Student: The target is a four helix bundle protein from Bacillales.

Target sequence: MISGTPKSLDDMVNDLQISKGMASLSVRQGVQISLFRKIGISGSKRDFYQLHTKAWALSLNTNIIQGEMMSQYLRRAKKLVLTERAESSIDESIEFFEFVIEQMKKILDQWEERKSSTK

Starting minibinder: SRRIRALLALLAPSVRPYPHMAVASGGGGFFSVFALNKLFNTILKIAQDEIDEDDEEDEEDREELKKEKKHLRKQVNVKVTIAKISKKLSK

Backbone model:
């Protein structure tokens, strides 16, 4: 899907009412993960930013991978705790992440099937 | 204590899930910010509970935990901001 109009850092500061430092840091991180891309506009020295092509599809797959990594982190933390209370808290969080990951995988499968049959 | 330091070591930048893989939020990514917040808060709560139950010379552990909480809140704010920027860029 085509992204909207490119925006400058000053546009983001004004529109979102955030500091220039927060806008700069957030945009830099977004570019690093290929969510945003930096572009130049002829006749302007300012940098502009827009969504990377297919950023939304990359975002869904990335969430699934990240959720699986988070579940693994919690399993390592589980081995370090002594009390049943801490263990139960970790187990609850693992259960939640794995449930949400499973639903996200189902959503992705249904979306891909829907795209294939839309002709 | 040893367990508290091990828990806090999980929060080290070299051990955490990579931030660039964790920031998928804009067009599809509400889960990523929520999941990161849930993960970090879970680890921080466990570390806080261990410090409270240990009850030895743990003032330095309490200060270190406070620093980690502040750092993680800033990281969550950045990720929320990235989601807001993504929404703005999609119109």

All structures and binding changes here are computed predictions, not measurements.

With this binder as the template, can its paired replacements p.Ile85Val and p.Lys91Leu be regarded as beneficial?

Tutor: No, they are predicted to be detrimental. They shorten a helix 3 side chain and remove the last residue's positive charge. Neither binder is placed reliably on the target, so contacts cannot explain why.

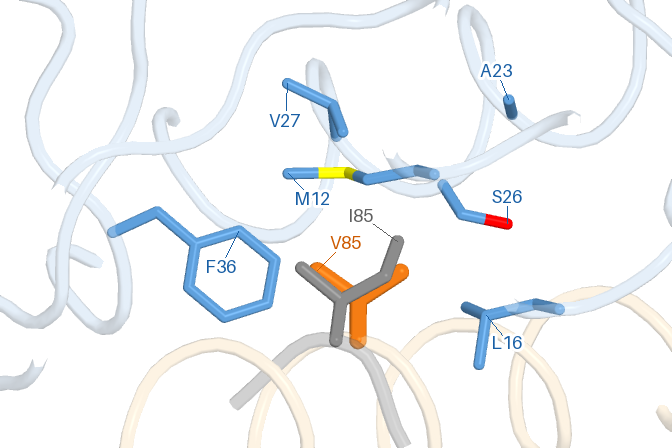
Replacement p.Ile85Val, old side chain gray and new orange, with target residues including Met12 and Phe36 in blue. Only one of the repeated predictions is pictured each time, with dashes for its possible hydrogen bonds; the description keeps to bonds found in a majority of the models.

Student: True or false: the p.Lys38Glu mutant binds less tightly than the template.

Tutor: False; predicted binding is roughly equal. Reversing this helix 2 charge leaves the binder's placement unresolved.

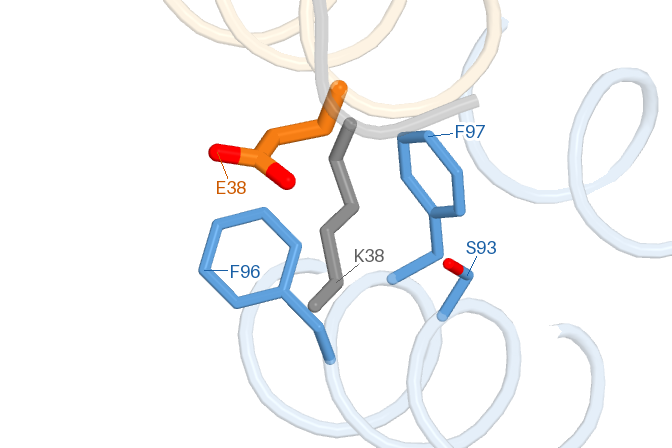
Replacement p.Lys38Glu with target Ser93, Phe96 and Phe97.

Student: Does the mutant with p.His20Asp and p.Ser86Ala outperform the template?

Tutor: No, they are predicted to perform alike, although a placement emerges. Loop residue Asp20 grazes target Thr62 and Gln66, while Ala86 in helix 3 rests against target Phe36.

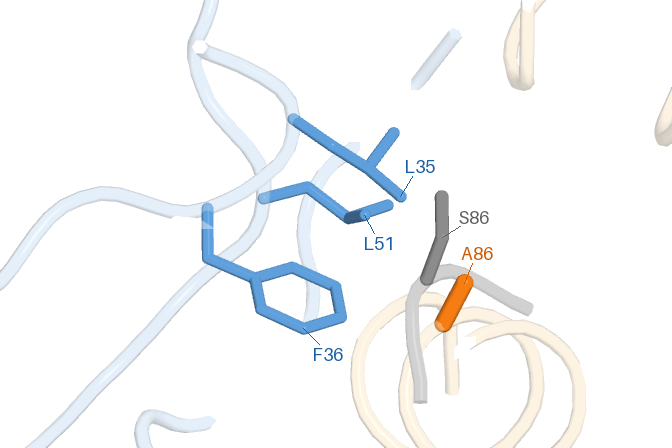
Replacement p.Ser86Ala with target Leu35, Phe36 and Leu51.

Student: Are p.Leu7Arg and p.Lys88Gln together expected to increase affinity?

Tutor: No real change is expected. Helix 1 gains a positive charge, helix 3 loses one, and the docking stays uncertain.

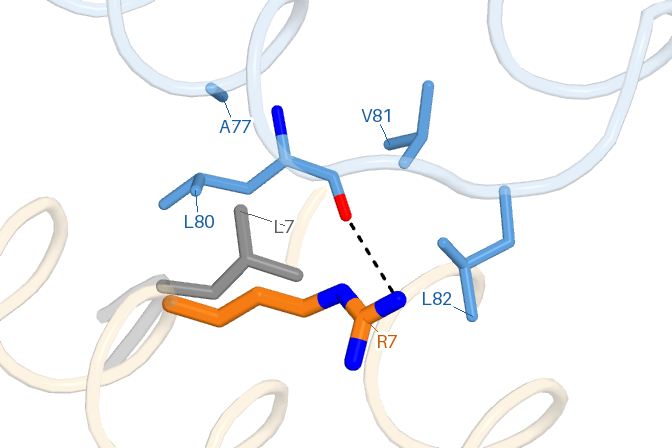
Replacement p.Leu7Arg with target Ala77, Leu80, Val81 and Leu82.

Student: Is combining p.Pro17Ser and p.Ser90Met beneficial?

Tutor: No, it is predicted to be inconsequential. The mutant does settle into position, with Ser17 in helix 1 brushing target Tyr73 and Met90 in helix 3 meeting target Met1 and Leu51.

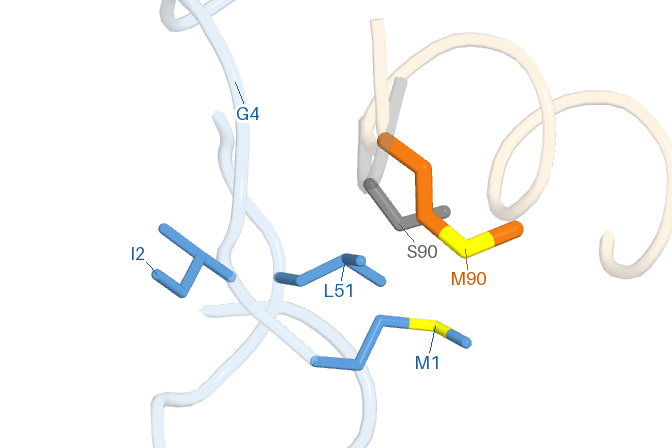
Replacement p.Ser90Met with target Met1, Ile2, Gly4 and Leu51.

Student: True or false: p.Ala35Ile with p.Glu50Lys weakens binding.

Tutor: False; modelled binding is about equal. Helix 2, previously unplaced, sets Ile35 against the target's hydrophobic Met70 and Phe97, while Lys50 just reaches target Leu82.

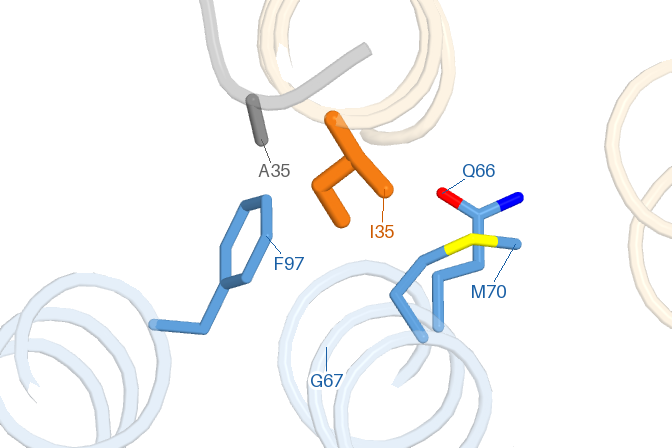
Replacement p.Ala35Ile with target Gln66, Gly67, Met70 and Phe97.

Student: Does the p.Ser86Pro mutant outperform the template?

Tutor: No, the predictions are alike. Proline could disturb helix 3, but with neither binder convincingly docked, there may be little to lose.

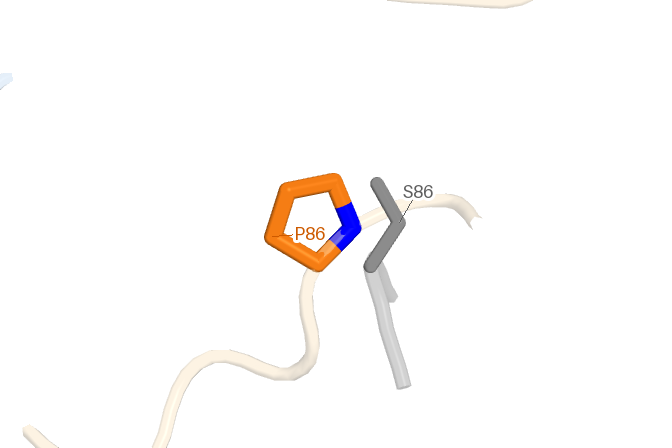
Replacement p.Ser86Pro, the old binder overlaid on the new pose, with no target residue nearby.

Student: Should p.Ile82Val with p.Ile85Glu increase affinity?

Tutor: No; a decrease is expected. Helix 3 loses hydrophobic bulk and gains a charge, with no dependable contacts before or after. Both mutants lacking Ile85 fare worse, hinting that it matters, but neither isolates it.

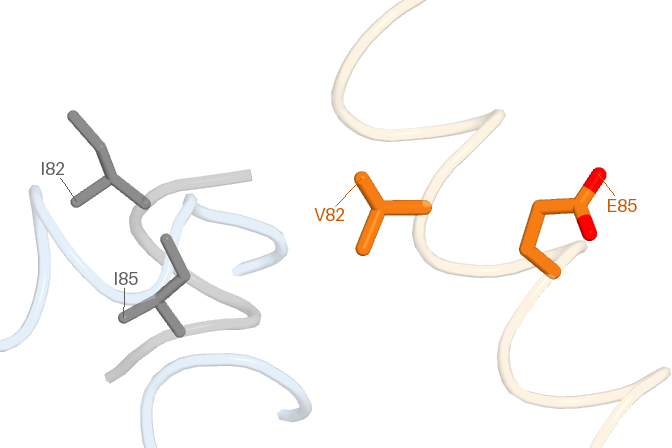
Replacements p.Ile82Val and p.Ile85Glu, the old binder overlaid on the new pose, with no target residue nearby.

Student: Can p.Glu50Tyr be regarded as beneficial?

Tutor: No, it is computed to be inconsequential, although helix 2 now has a defined contact, a hydrogen bond from Tyr50 to the backbone of target Leu82. The starting binder remains the template.

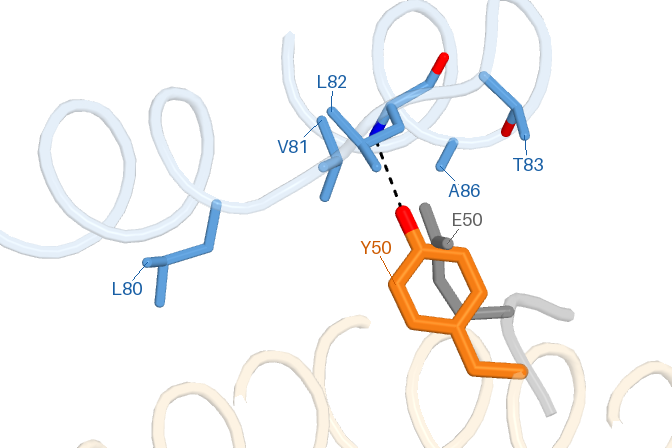
Replacement p.Glu50Tyr with target Val81, Leu82 and Thr83.

Student: True or false: the mutant with p.Pro13Gly and p.Met21Phe binds less tightly.

Tutor: False; it is predicted to bind far more tightly, and becomes the template. The previously unplaced binder now docks, with Gly13 in helix 1 skimming target Tyr73 and loop residue Phe21 against target Val100 and Met104. The aromatic ring plausibly suits that hydrophobic patch, and losing proline may free the helix to adjust, but neither replacement can take the credit alone.

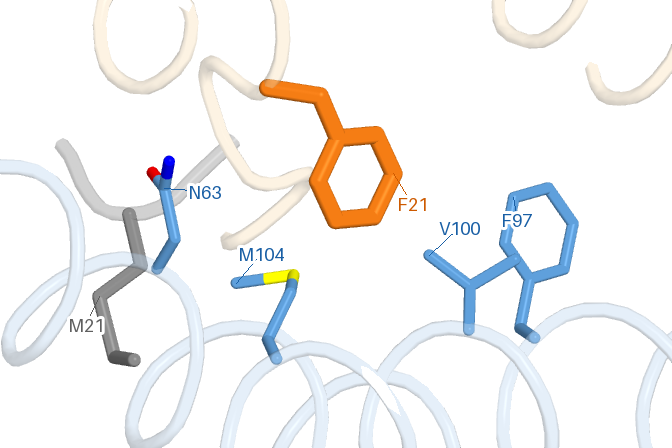
Replacement p.Met21Phe, the old binder overlaid on the new pose, with target Asn63, Phe97, Val100 and Met104.

Student: Does the p.Asn37Lys mutant outperform this new template?

Tutor: No, it is predicted to underperform. Neither side chain at this helix 2 position holds a target contact, yet binder Leu11 loses target Ala77, and binder Pro17 loses target Gln66 and Met69. The harm seems indirect.

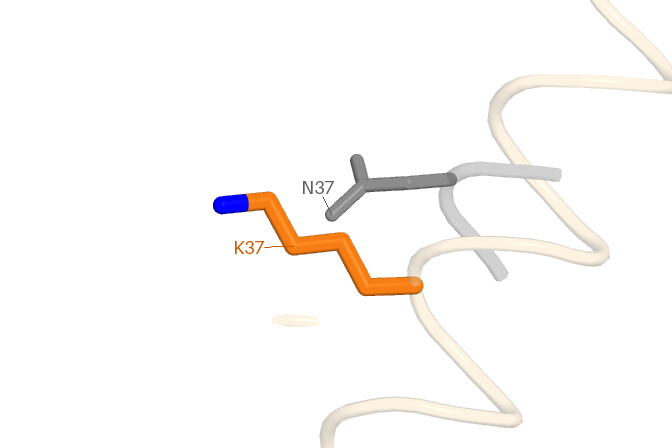
Replacement p.Asn37Lys, with no target residue nearby.

Student: Is p.Leu11Val expected to increase affinity?

Tutor: No; a large decrease is expected. Leu11 in helix 1 reaches target Ala77, whereas valine keeps no contact. Binder Leu7, Ser14 and Pro17 also lose packing, though Arg3 and Leu39 gain some. Shorter and less suited to helices, valine may unseat helix 1.

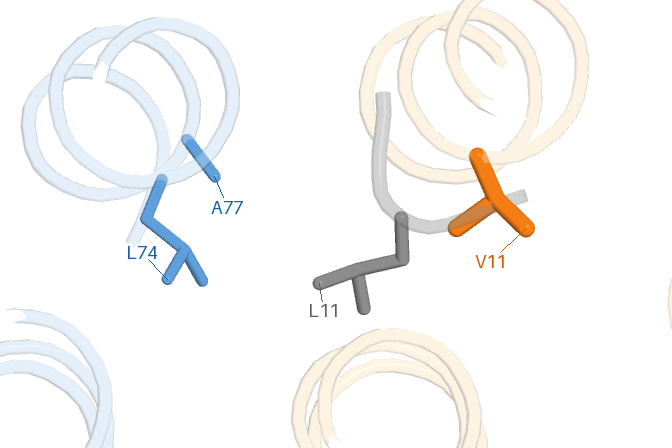
Replacement p.Leu11Val with target Leu74 and Ala77.

Student: Is p.Leu89Met beneficial for engaging the target?

Tutor: No, it is predicted to be inconsequential, so leucine stays. Both helix 3 residues nestle against target Lys7, Phe36, Tyr49, Gln50 and Leu51, suggesting that a similar hydrophobic side chain suffices. Their backbone hydrogen bond shifts from target Gly4 to Thr5, and binder Val78 picks up target Gln29.

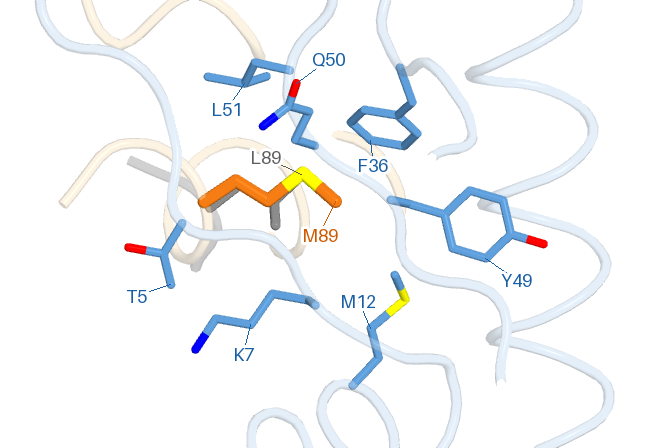
Replacement p.Leu89Met with target Thr5, Lys7, Phe36, Tyr49 and Leu51.

Student: True or false: the p.Ala24Leu mutant binds less tightly.

Tutor: True, far less tightly in the prediction. Loop residue Ala24 has no lasting contact, and leucine only grazes target Asn63. Binder Leu7, Leu11 and Ser14 lose target Val81, Ala77 and Leu74 respectively, while Ser14 and Tyr18 find new partners. The added bulk may displace helix 1.

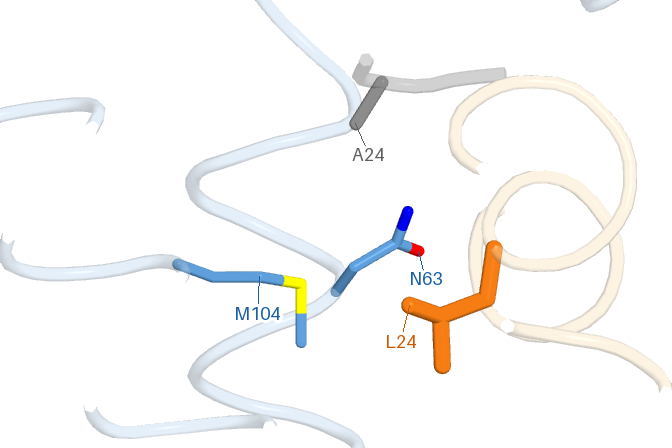
Replacement p.Ala24Leu, the old binder overlaid on the new pose, with target Asn63 and Met104.

Student: Does the mutant with p.Thr42Asp and p.Leu89Arg outperform the template?

Tutor: No, it is predicted to underperform badly, and no longer docks reliably. In the template, Thr42 in helix 2 lightly touches target Ser89 and Ser93, while Leu89 occupies the site around target Phe36 and Leu51. Burying a charge there is probably costly, but either replacement could be responsible.

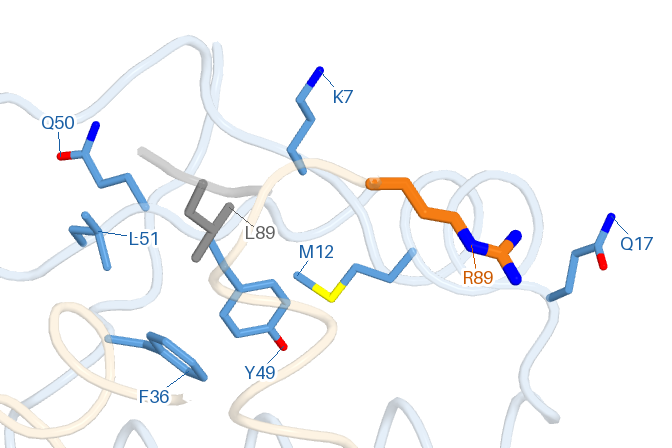
Replacement p.Leu89Arg, overlaid on the template's pose, with target Lys7, Phe36, Tyr49 and Leu51.

Student: Is p.Pro17Ser alone expected to increase affinity?

Tutor: Yes, an increase is expected, and the replacement is kept. In helix 1, Pro17 lies against target Gln66, Met69 and Met70. Serine keeps both methionines and trades Gln66 for Tyr73, while binder Phe31 gains target Ile101. A less constrained backbone may fit better. The same replacement brings no gain alongside p.Ser90Met in the starting binder, so its value seems to depend on context.

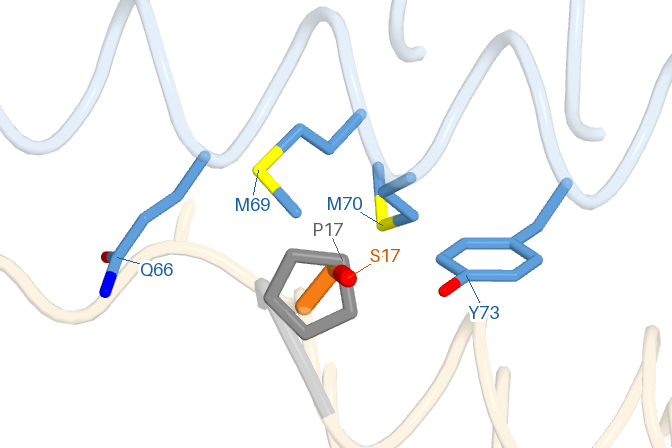
Replacement p.Pro17Ser with target Gln66, Met69, Met70 and Tyr73.

Student: Which design is best overall?

Tutor: The one carrying p.Pro13Gly, p.Pro17Ser and p.Met21Phe, with a confidently modelled interface and far better predicted binding than the start.

Final sequence: SRRIRALLALLAGSVRSYPHFAVASGGGGFFSVFALNKLFNTILKIAQDEIDEDDEEDEEDREELKKEKKHLRKQVNVKVTIAKISKKLSK

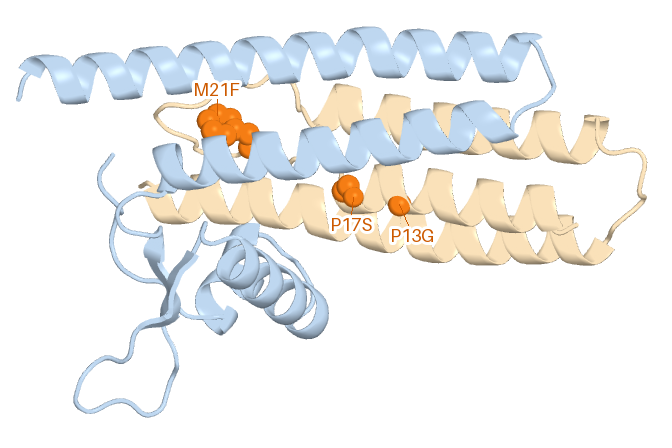
The final complex, target pale blue and binder pale orange, with changed side chains as orange spheres.

Student: What does this target want from a binder?

Tutor: The predictions favor broad hydrophobic contact. In binder helix 1, Leu7, Leu10 and Leu11 cover the surface around target Ala77, with small residues favored over proline at 17 and perhaps 13. The binder's aromatic Tyr18 and Phe31 meet target Met70 and Phe97. Its Phe21 ends up against target Ser59 and Asn63, so that ring's partners can vary.

In helix 3, hydrophobic Ile82, Ile85 and Leu89 gather around target Phe36, with methionine tolerated at 89. Polar contacts complete the modelled interface: binder Asp49 and Lys88 form salt bridges with target Arg85 and Asp15 respectively, and binder Glu50 hydrogen-bonds to target Leu82 and Thr83. Most of these roles rest on the structure alone.

In the binder, the predictions disfavor valine at 11, leucine's bulk at 24 and lysine at 37. From paired replacements only, they also caution against giving up Ile85 or placing charges at 42 and 89.